# Editing a minibinder against an MmcQ/YjbR family protein

A tryptophan is the landmark of this site on the target, a bacterial MmcQ/YjbR family DNA-binding protein. It lies in a helical stretch beside an arginine, with strand and loop residues nearby. A 73-residue minibinder meets this surface with its first two helices. Nothing here is measured: every structure and outcome is a computed prediction.

Target sequence: MDLILSFVADHLSWLWRGGRFQITDSRADRSNGGDGLLVVESEGLRIRFTCDRRQLMADVQPVQDPGDWYSIDLLRRLWTGRPESSALLDASYARFLQLHLDEIEDLLAGEGWPAARARLRELRVQRSKELFG

Starting binder: SMPELRSRAERLMIKLLSAGMRNPGMSDEFEEVARKMKDFIRNLDELSEAEVERKLAELDEMVEALIEEARRQ

Here is the predicted structure of the unmutated complex.
């Protein structure tokens, strides 16, 4: 939990300005001293922060379709068309979220979501092939 | 114990962030206290349990004061 809270305070202070997001889930695991989960939710977008074995990750989910989570590296790859070298949450992913937040929420909450979902699933398969052959 | 004090500090931070999200008109005030909480949690192992307990009580008072002020808005 400490890595999640530190990252949010350092790089994601914009999350609580403007009244857009609420915390909807939080868990701290006592194993490995810092593991945990934090979920924030707006009208159309959920963002999940996880720390597992001190690896900090972020995933997104549309409120309208809670069936799966899509990692931040897949989301940025969808946006840029370029493969990512890491899925670990860092300052550059935080800037990406800040710069594109409205567009991301509109995509996930809108009628274009089924097409975006299919593309994210294709990118997930492609990433798996790149990692494992 | 230090693990219990760390858990209390993390819960206080989550409480602070939740309150800040409900009160966007006071975002600067909540953000300032969030930075203090982050610095405290980051450096918690450099302090004794007695020092952590005193600082946690101070931060808890700051958080309660912000929440009370927000209710008056």
């Amino acid at each position: 939990m400490d890595l999640i809270l530190s990252f949010v305070a350092d790089h994601l202070s914009w999350l609580w300005r403007g009244g857009r997001f609420q915390i909807t889930d939080s868990r701290a695991d006592r194993s490995n001293g810092g593991d945990g989960l934090l979920v924030v939710e707006s009208e159309g977008l959920r963002i999940r922060f996880t720390c597992d074995r001190r690896q900090l990750m972020a995933d997104v989910q549309p409120v309208q379709d809670p069936g799966d989570w899509y990692s931040i590296d897949l989301l940025r790859r969808l946006w840029t068309g370029r493969p990512e070298s890491s899925a670990l949450l860092d300052a550059s992913y935080a800037r990406f979220l800040q710069l594109h937040l409205d567009e991301i929420e509109d995509l996930l909450a809108g009628e274009g979501w089924p097409a975006a979902r299919a593309r994210l699933r294709e990118l997930r398969v492609q990433r798996s092939k790149e990692l494992f052959g | 114990s230090m693990p219990e004090l760390r858990s209390r500090a993390e819960r206080l931070m989550i409480k602070l962030l939740s309150a800040g999200m409900r009160n966007p008109g006071m975002s600067d005030e909540f953000e300032e206290v969030a930075r203090k909480m982050k610095d405290f949690i980051r450096n918690l192992d450099e302090l004794s349990e007695a020092e952590v307990e005193r600082k946690l009580a101070e931060l808890d008072e700051m958080v309660e004061a912000l929440i009370e002020e927000a209710r008056r808005q």

Each trial makes one edit to the running best, initially the starting binder.

## M21K

The binder's Met21, in helix 1, nestles against the target's Trp16, Phe21, Gln22 and Ile23 and makes a backbone hydrogen bond to Gln22. Does M21K undermine what the running best already does well?

Yes, predicted binding is far weaker. The variant cannot be placed reliably on the target, so its contacts are unknown. Burying a charge in this largely hydrophobic patch is probably costly. Met21 stays.

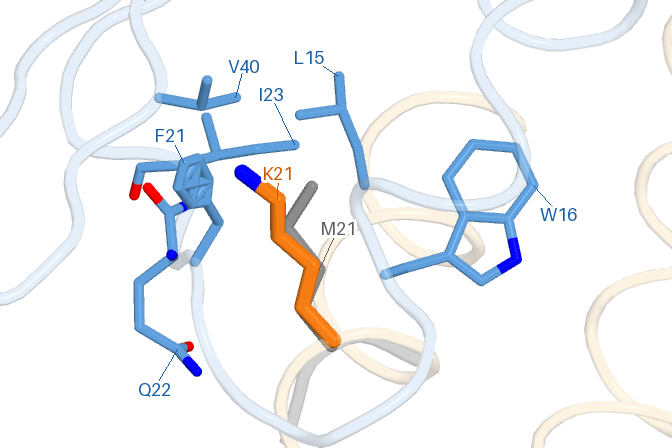
M21K is overlaid on the earlier design's pose, with the old side chain gray, the new one orange, and target residues including Trp16, Phe21 and Ile23 blue. These views use one predicted model apiece and draw its polar contacts as dashes; the text counts only contacts that most of the models share.

## S18E

Ser18, in binder helix 1, grazes the target's Gln22 and Ile23. Is the S18E variant predicted to be a stronger binder than the running best, or a weaker one?

Neither; it ranks about level. Glu18 rests against Ile23, and binder Ala34 meets target Trp16, while contacts with target Ser26 and Phe21 disappear. These shifts may offset each other, and the edit is dropped.

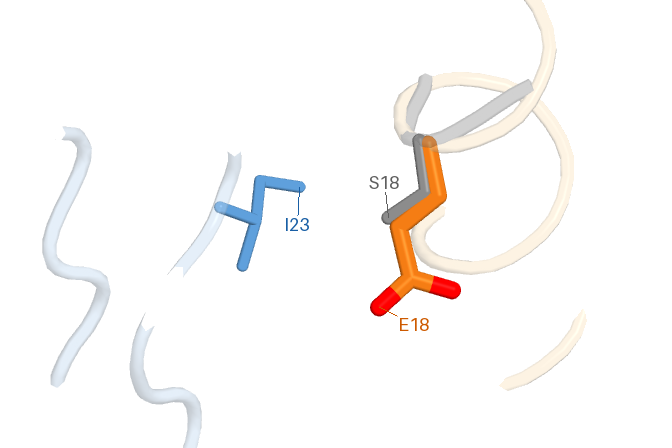
S18E is shown beside the target's Ile23.

## I41L

The binder's Ile41, in helix 2, only brushes target Asp2. Is binding enhanced by I41L?

No, predicted binding is essentially unaltered. Leu41 skims target Leu5, and binder Glu31 and Ala34 gain contact with target Trp16. Exchanging similar hydrophobic side chains at the rim seems to matter little, and Ile41 remains.

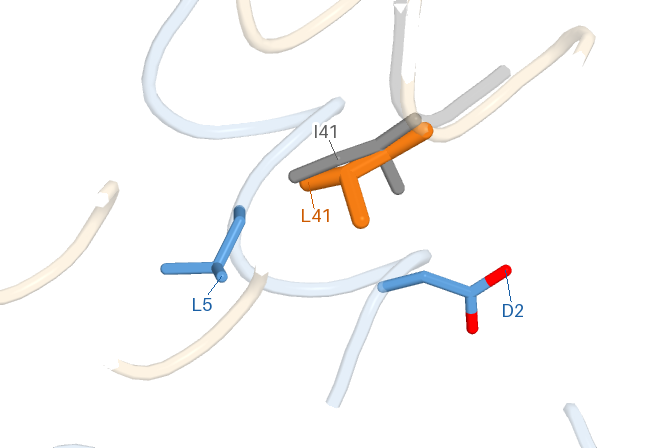
I41L appears with the target's Asp2 and Leu5.

## R35M

Arg35, in binder helix 2, has no consistent contact with the target. Does R35M undermine the running best?

No, it builds on it, improving predicted binding. Met35 lies against target Ala9, although binder Pro24 loses touch with target Gly18. A flexible, nonpolar side chain probably suits alanine's methyl group better than a charged one does. R35M is carried forward.

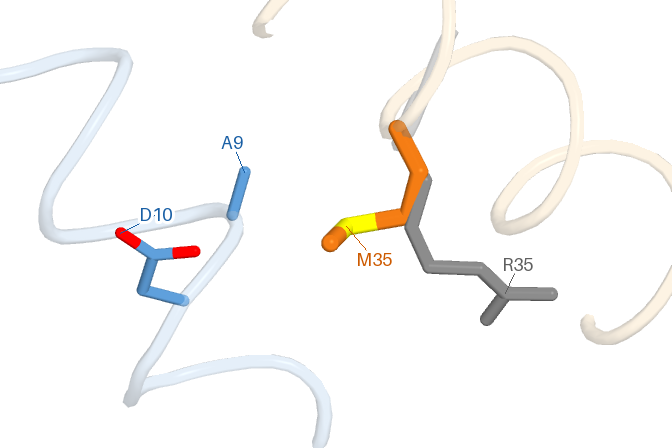
R35M is shown with the target's Ala9 and Asp10.

## D60A

The binder's Asp60 sits in helix 3, off the interface. Which better describes the D60A variant: a stronger binder or a weaker one?

Neither; it is predicted to bind about equally well. Ala60 also finds no lasting partner on the target, which likely explains the result. The edit is not kept.

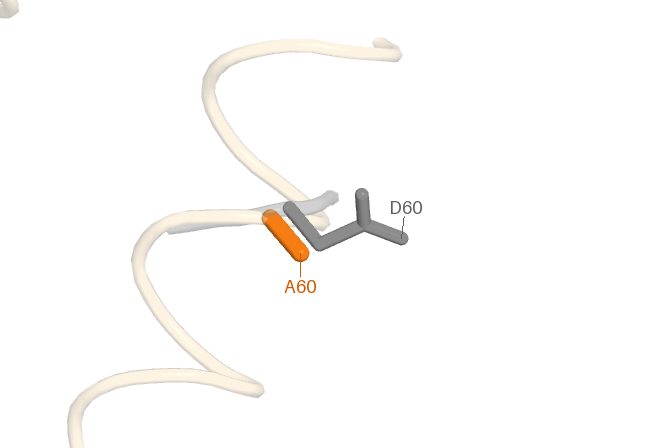
D60A is shown with no target residue near enough to draw.

## S27Q

Ser27, early in binder helix 2, leans on target Arg17. Does S27Q enhance binding?

No, predicted binding is diminished. Gln27 keeps the Arg17 contact and hydrogen-bonds to the backbone of target Trp16, while binder Pro24 regains target Gly18. These contacts do not explain the decline, a reminder that an added hydrogen bond need not improve a design. Ser27 stays.

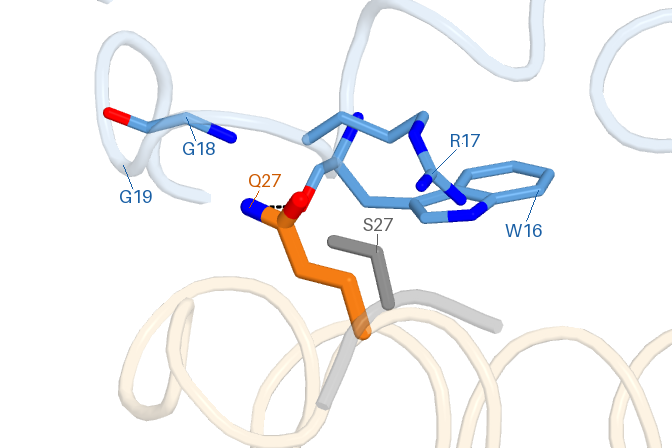
S27Q appears with the target's Trp16, Arg17, Gly18 and Gly19.

## L17W

The binder's Leu17, in helix 1, presses against target Trp16. Does L17W undermine what the running best does well?

Yes, predicted binding falls sharply. Trp17 reaches the target's Leu5, Val8, Ala9, Trp16 and Leu38. In binder helix 2, however, Met35 loses target Ala9, and Lys38 loses its packing against target Ser6 and Asp10. The bulky ring may wedge that helix away from the surface. Leu17 is retained.

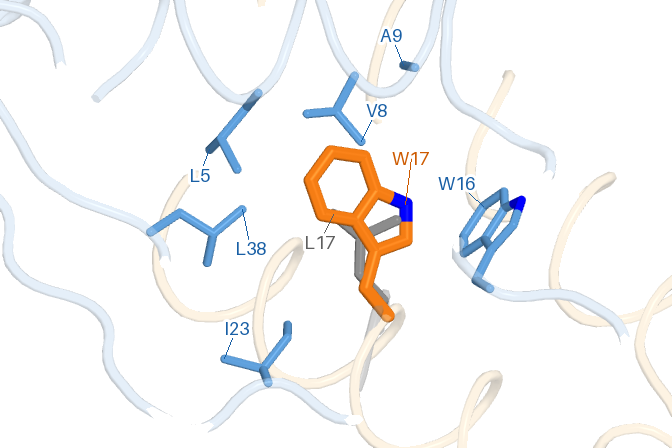
L17W is shown among the target's Leu5, Val8, Ala9, Trp16, Ile23 and Leu38.

## R42V

In the running best, Arg42 of helix 2 hydrogen-bonds to target Ser6 and forms a salt bridge with target Asp10. Is the R42V variant a stronger binder or a weaker one?

A stronger binder, by prediction. Val42 gives up those interactions and merely grazes Ser6, so the contacts offer no direct explanation. Perhaps the long arginine is costly to hold in place, or competes with binder Lys38 for Asp10. R42V joins the running best.

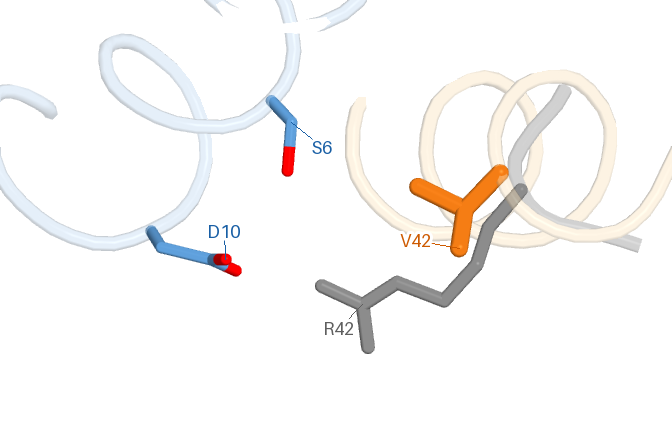
R42V appears beside the target's Ser6 and Asp10.

## A34I

Ala34, in binder helix 2, just reaches target Ala9. Is binding enhanced by A34I?

Yes, predicted binding is enhanced. Ile34 fits against the target's Ala9 and Trp16. Binder Leu17 also gains target Val8, and binder Ser27 hydrogen-bonds to the Trp16 backbone. The larger hydrophobic side chain probably fills space that alanine leaves empty. A34I is carried forward.

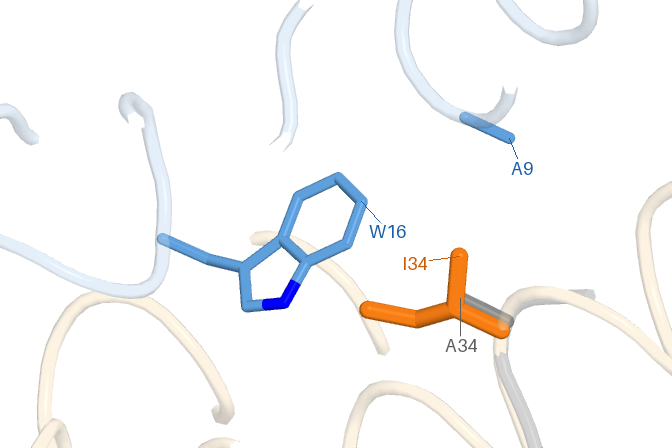
A34I is shown with the target's Ala9 and Trp16.

## K38Q

The binder's Lys38, in helix 2, lies along the target's Ser6, Ala9 and Asp10, forming a salt bridge with the aspartate. Does K38Q undermine the running best?

Yes, it weakens modelled binding. Gln38 hydrogen-bonds to Ser6 and Asp10 and still touches Ala9. Binder Ile14 gains target Leu5, but binder Ile34 and Ile41 lose target Ala9 and Asp2, respectively. Neutral hydrogen bonds seem a poor substitute for the charge pair here, so Lys38 stays.

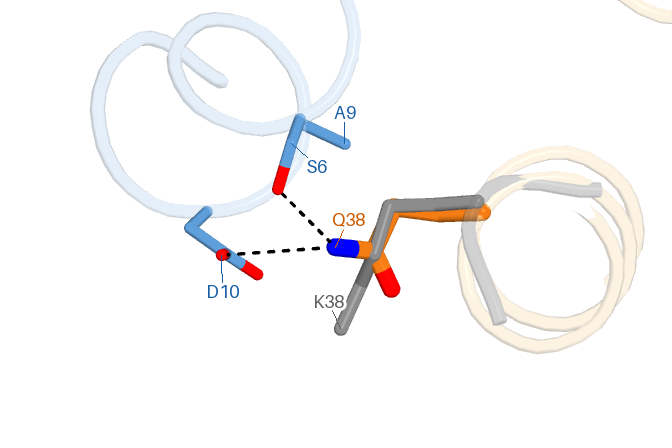
K38Q appears with the target's Ser6, Ala9 and Asp10.

## E31S

Glu31, in binder helix 2, rests on target Trp16 and makes a salt bridge with target Arg17. Does E31S give a stronger binder or a weaker one?

Neither; computed binding is about equivalent. Ser31 stays against Trp16 and hydrogen-bonds to it and to Arg17, while binder Ser27 loses its bond to the Trp16 backbone. The new bonds may compensate for what is lost. Glu31 remains.

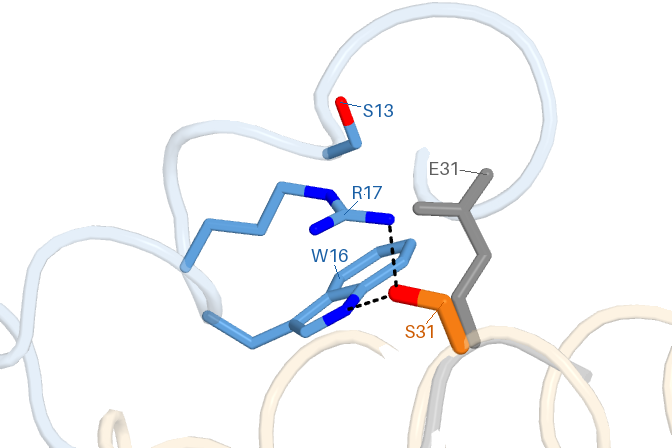
E31S is shown near the target's Ser13, Trp16 and Arg17.

## M21P

The binder's Met21 now contacts the target's Leu15, Trp16, Phe21, Gln22 and Ile23. Is binding enhanced by M21P?

No, predicted binding is greatly diminished. Pro21 retains only Trp16 and Phe21. Binder Pro24 parts from target Gly19, and binder Ser27 loses its bond to the Trp16 backbone. Proline lacks methionine's reach and may also distort helix 1. Together with M21K, this suggests a need for both length and nonpolar character. Met21 is kept.

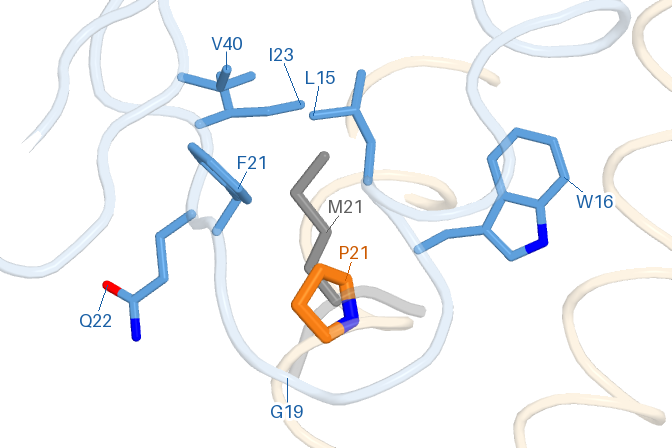
M21P appears among target residues including Leu15, Trp16, Phe21, Gln22 and Ile23.

## D28V

Asp28, in binder helix 2, forms a salt bridge with target Arg17. Does D28V undermine what the running best does well?

No, it keeps pace in the prediction. Val28 has no persistent target contact, and binder Ser27 loses its hydrogen bond to target Trp16. The salt bridge may be dispensable because binder Glu31 still pairs with Arg17. The edit is not adopted.

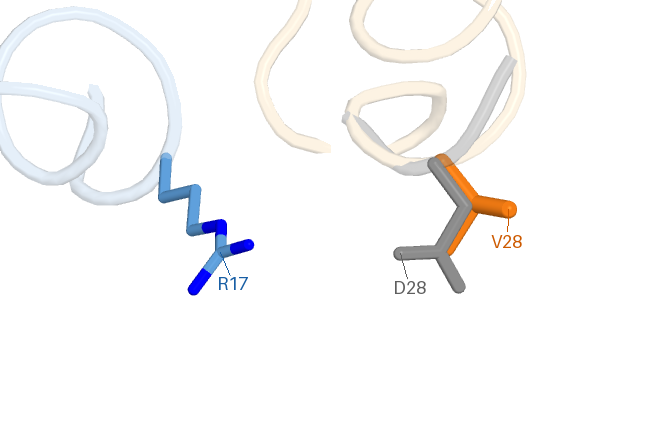
D28V is shown beside the target's Arg17.

## E4D

The binder's Glu4, early in helix 1, makes glancing contact with target Arg30. Which better describes the E4D variant: stronger or weaker?

Neither; its expected binding is much the same. The shorter Asp4 keeps the charge but has no stable target contact, suggesting that the original touch contributes little. Glu4 stays.

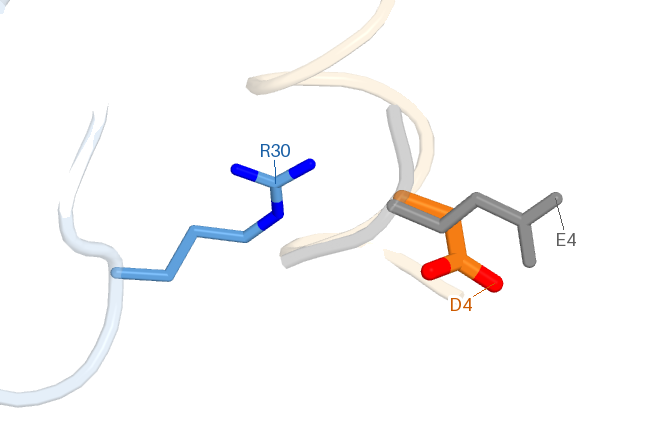
E4D appears with the target's Arg30.

## R22E

Arg22, in binder helix 1, lightly brushes target Gln22. Does R22E enhance binding?

No, modelled binding is essentially unaltered. Glu22 touches the same residue just as lightly. Reversing a charge probably matters little beside a neutral partner at the edge of the site. Arg22 remains.

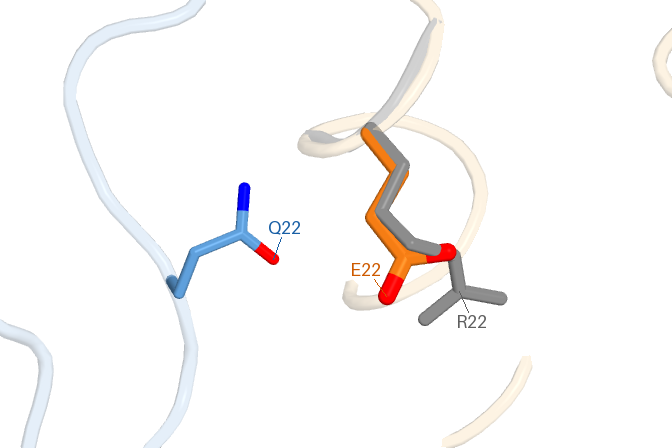
R22E is shown next to the target's Gln22.

## V42S

The binder's Val42, in helix 2, only grazes target Ser6. Does V42S undermine the running best?

No, predicted binding keeps pace. Ser42 likewise skims Ser6, although binder Lys38 and Ile41 lose packing against target Asp10 and Asp2, respectively. Since serine does about as well as valine, the earlier gain probably comes from removing arginine rather than from adding a hydrophobic group. Val42 is retained.

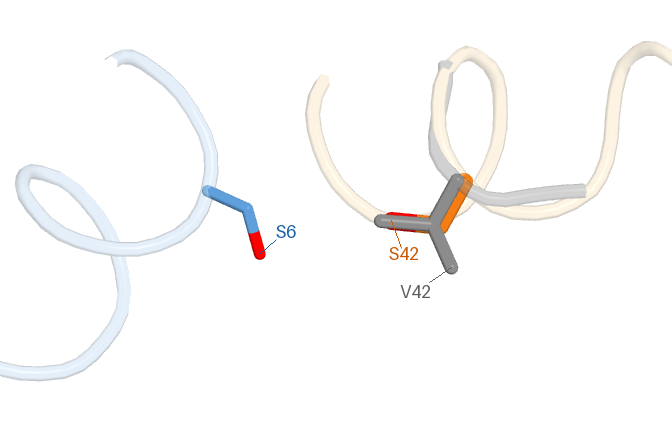
V42S appears beside the target's Ser6.

## The design with R35M, R42V and A34I

The best design overall carries R35M, R42V and A34I, all in helix 2. It ranks far above the start in predicted binding, and its interface is modelled with confidence.

Final binder: SMPELRSRAERLMIKLLSAGMRNPGMSDEFEEVIMKMKDFIVNLDELSEAEVERKLAELDEMVEALIEEARRQ

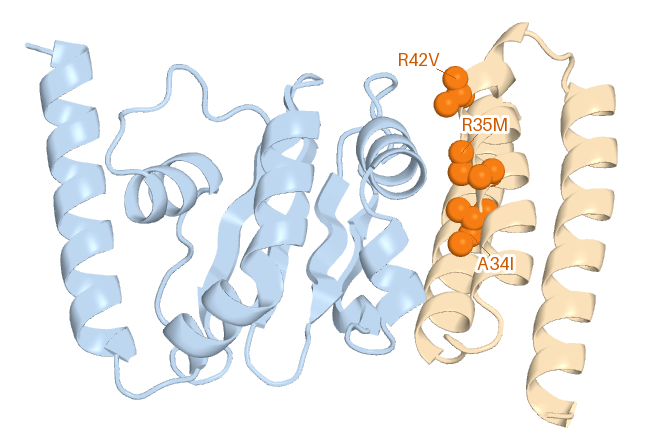
The whole complex shows the target in pale blue and the binder in pale orange, with the A34I, R35M and R42V side chains as orange spheres.

## What this target wants from a binder

The predictions favor well-fitted hydrophobic side chains around the target's Trp16 and Ala9. In binder helix 1, that means a long, nonpolar Met21 reaching the patch around target Phe21 and Ile23, and a moderately sized Leu17. In helix 2, it means Ile34 spanning Ala9 and Trp16, with Met35 alongside. Binder Glu10, Met13 and Ile14 cover the region around target Met1 and Leu5, but their preferences are untested.

Among the binder's polar residues, the predictions favor a positive Lys38 facing target Asp10 and a small Ser27 beside target Arg17. The salt bridge from either Asp28 or Glu31 can go, though no trial removes both. Valine and serine serve about equally at position 42, and the edits tried at 4, 18, 22, 41 and 60 make little difference.

The predictions weigh most heavily against lysine or proline at binder position 21 and tryptophan at 17. They also disfavor glutamine at 27 or 38 and arginine at 35 or 42. An edit is best judged across the whole interface, since new contacts at one position can come with losses at another.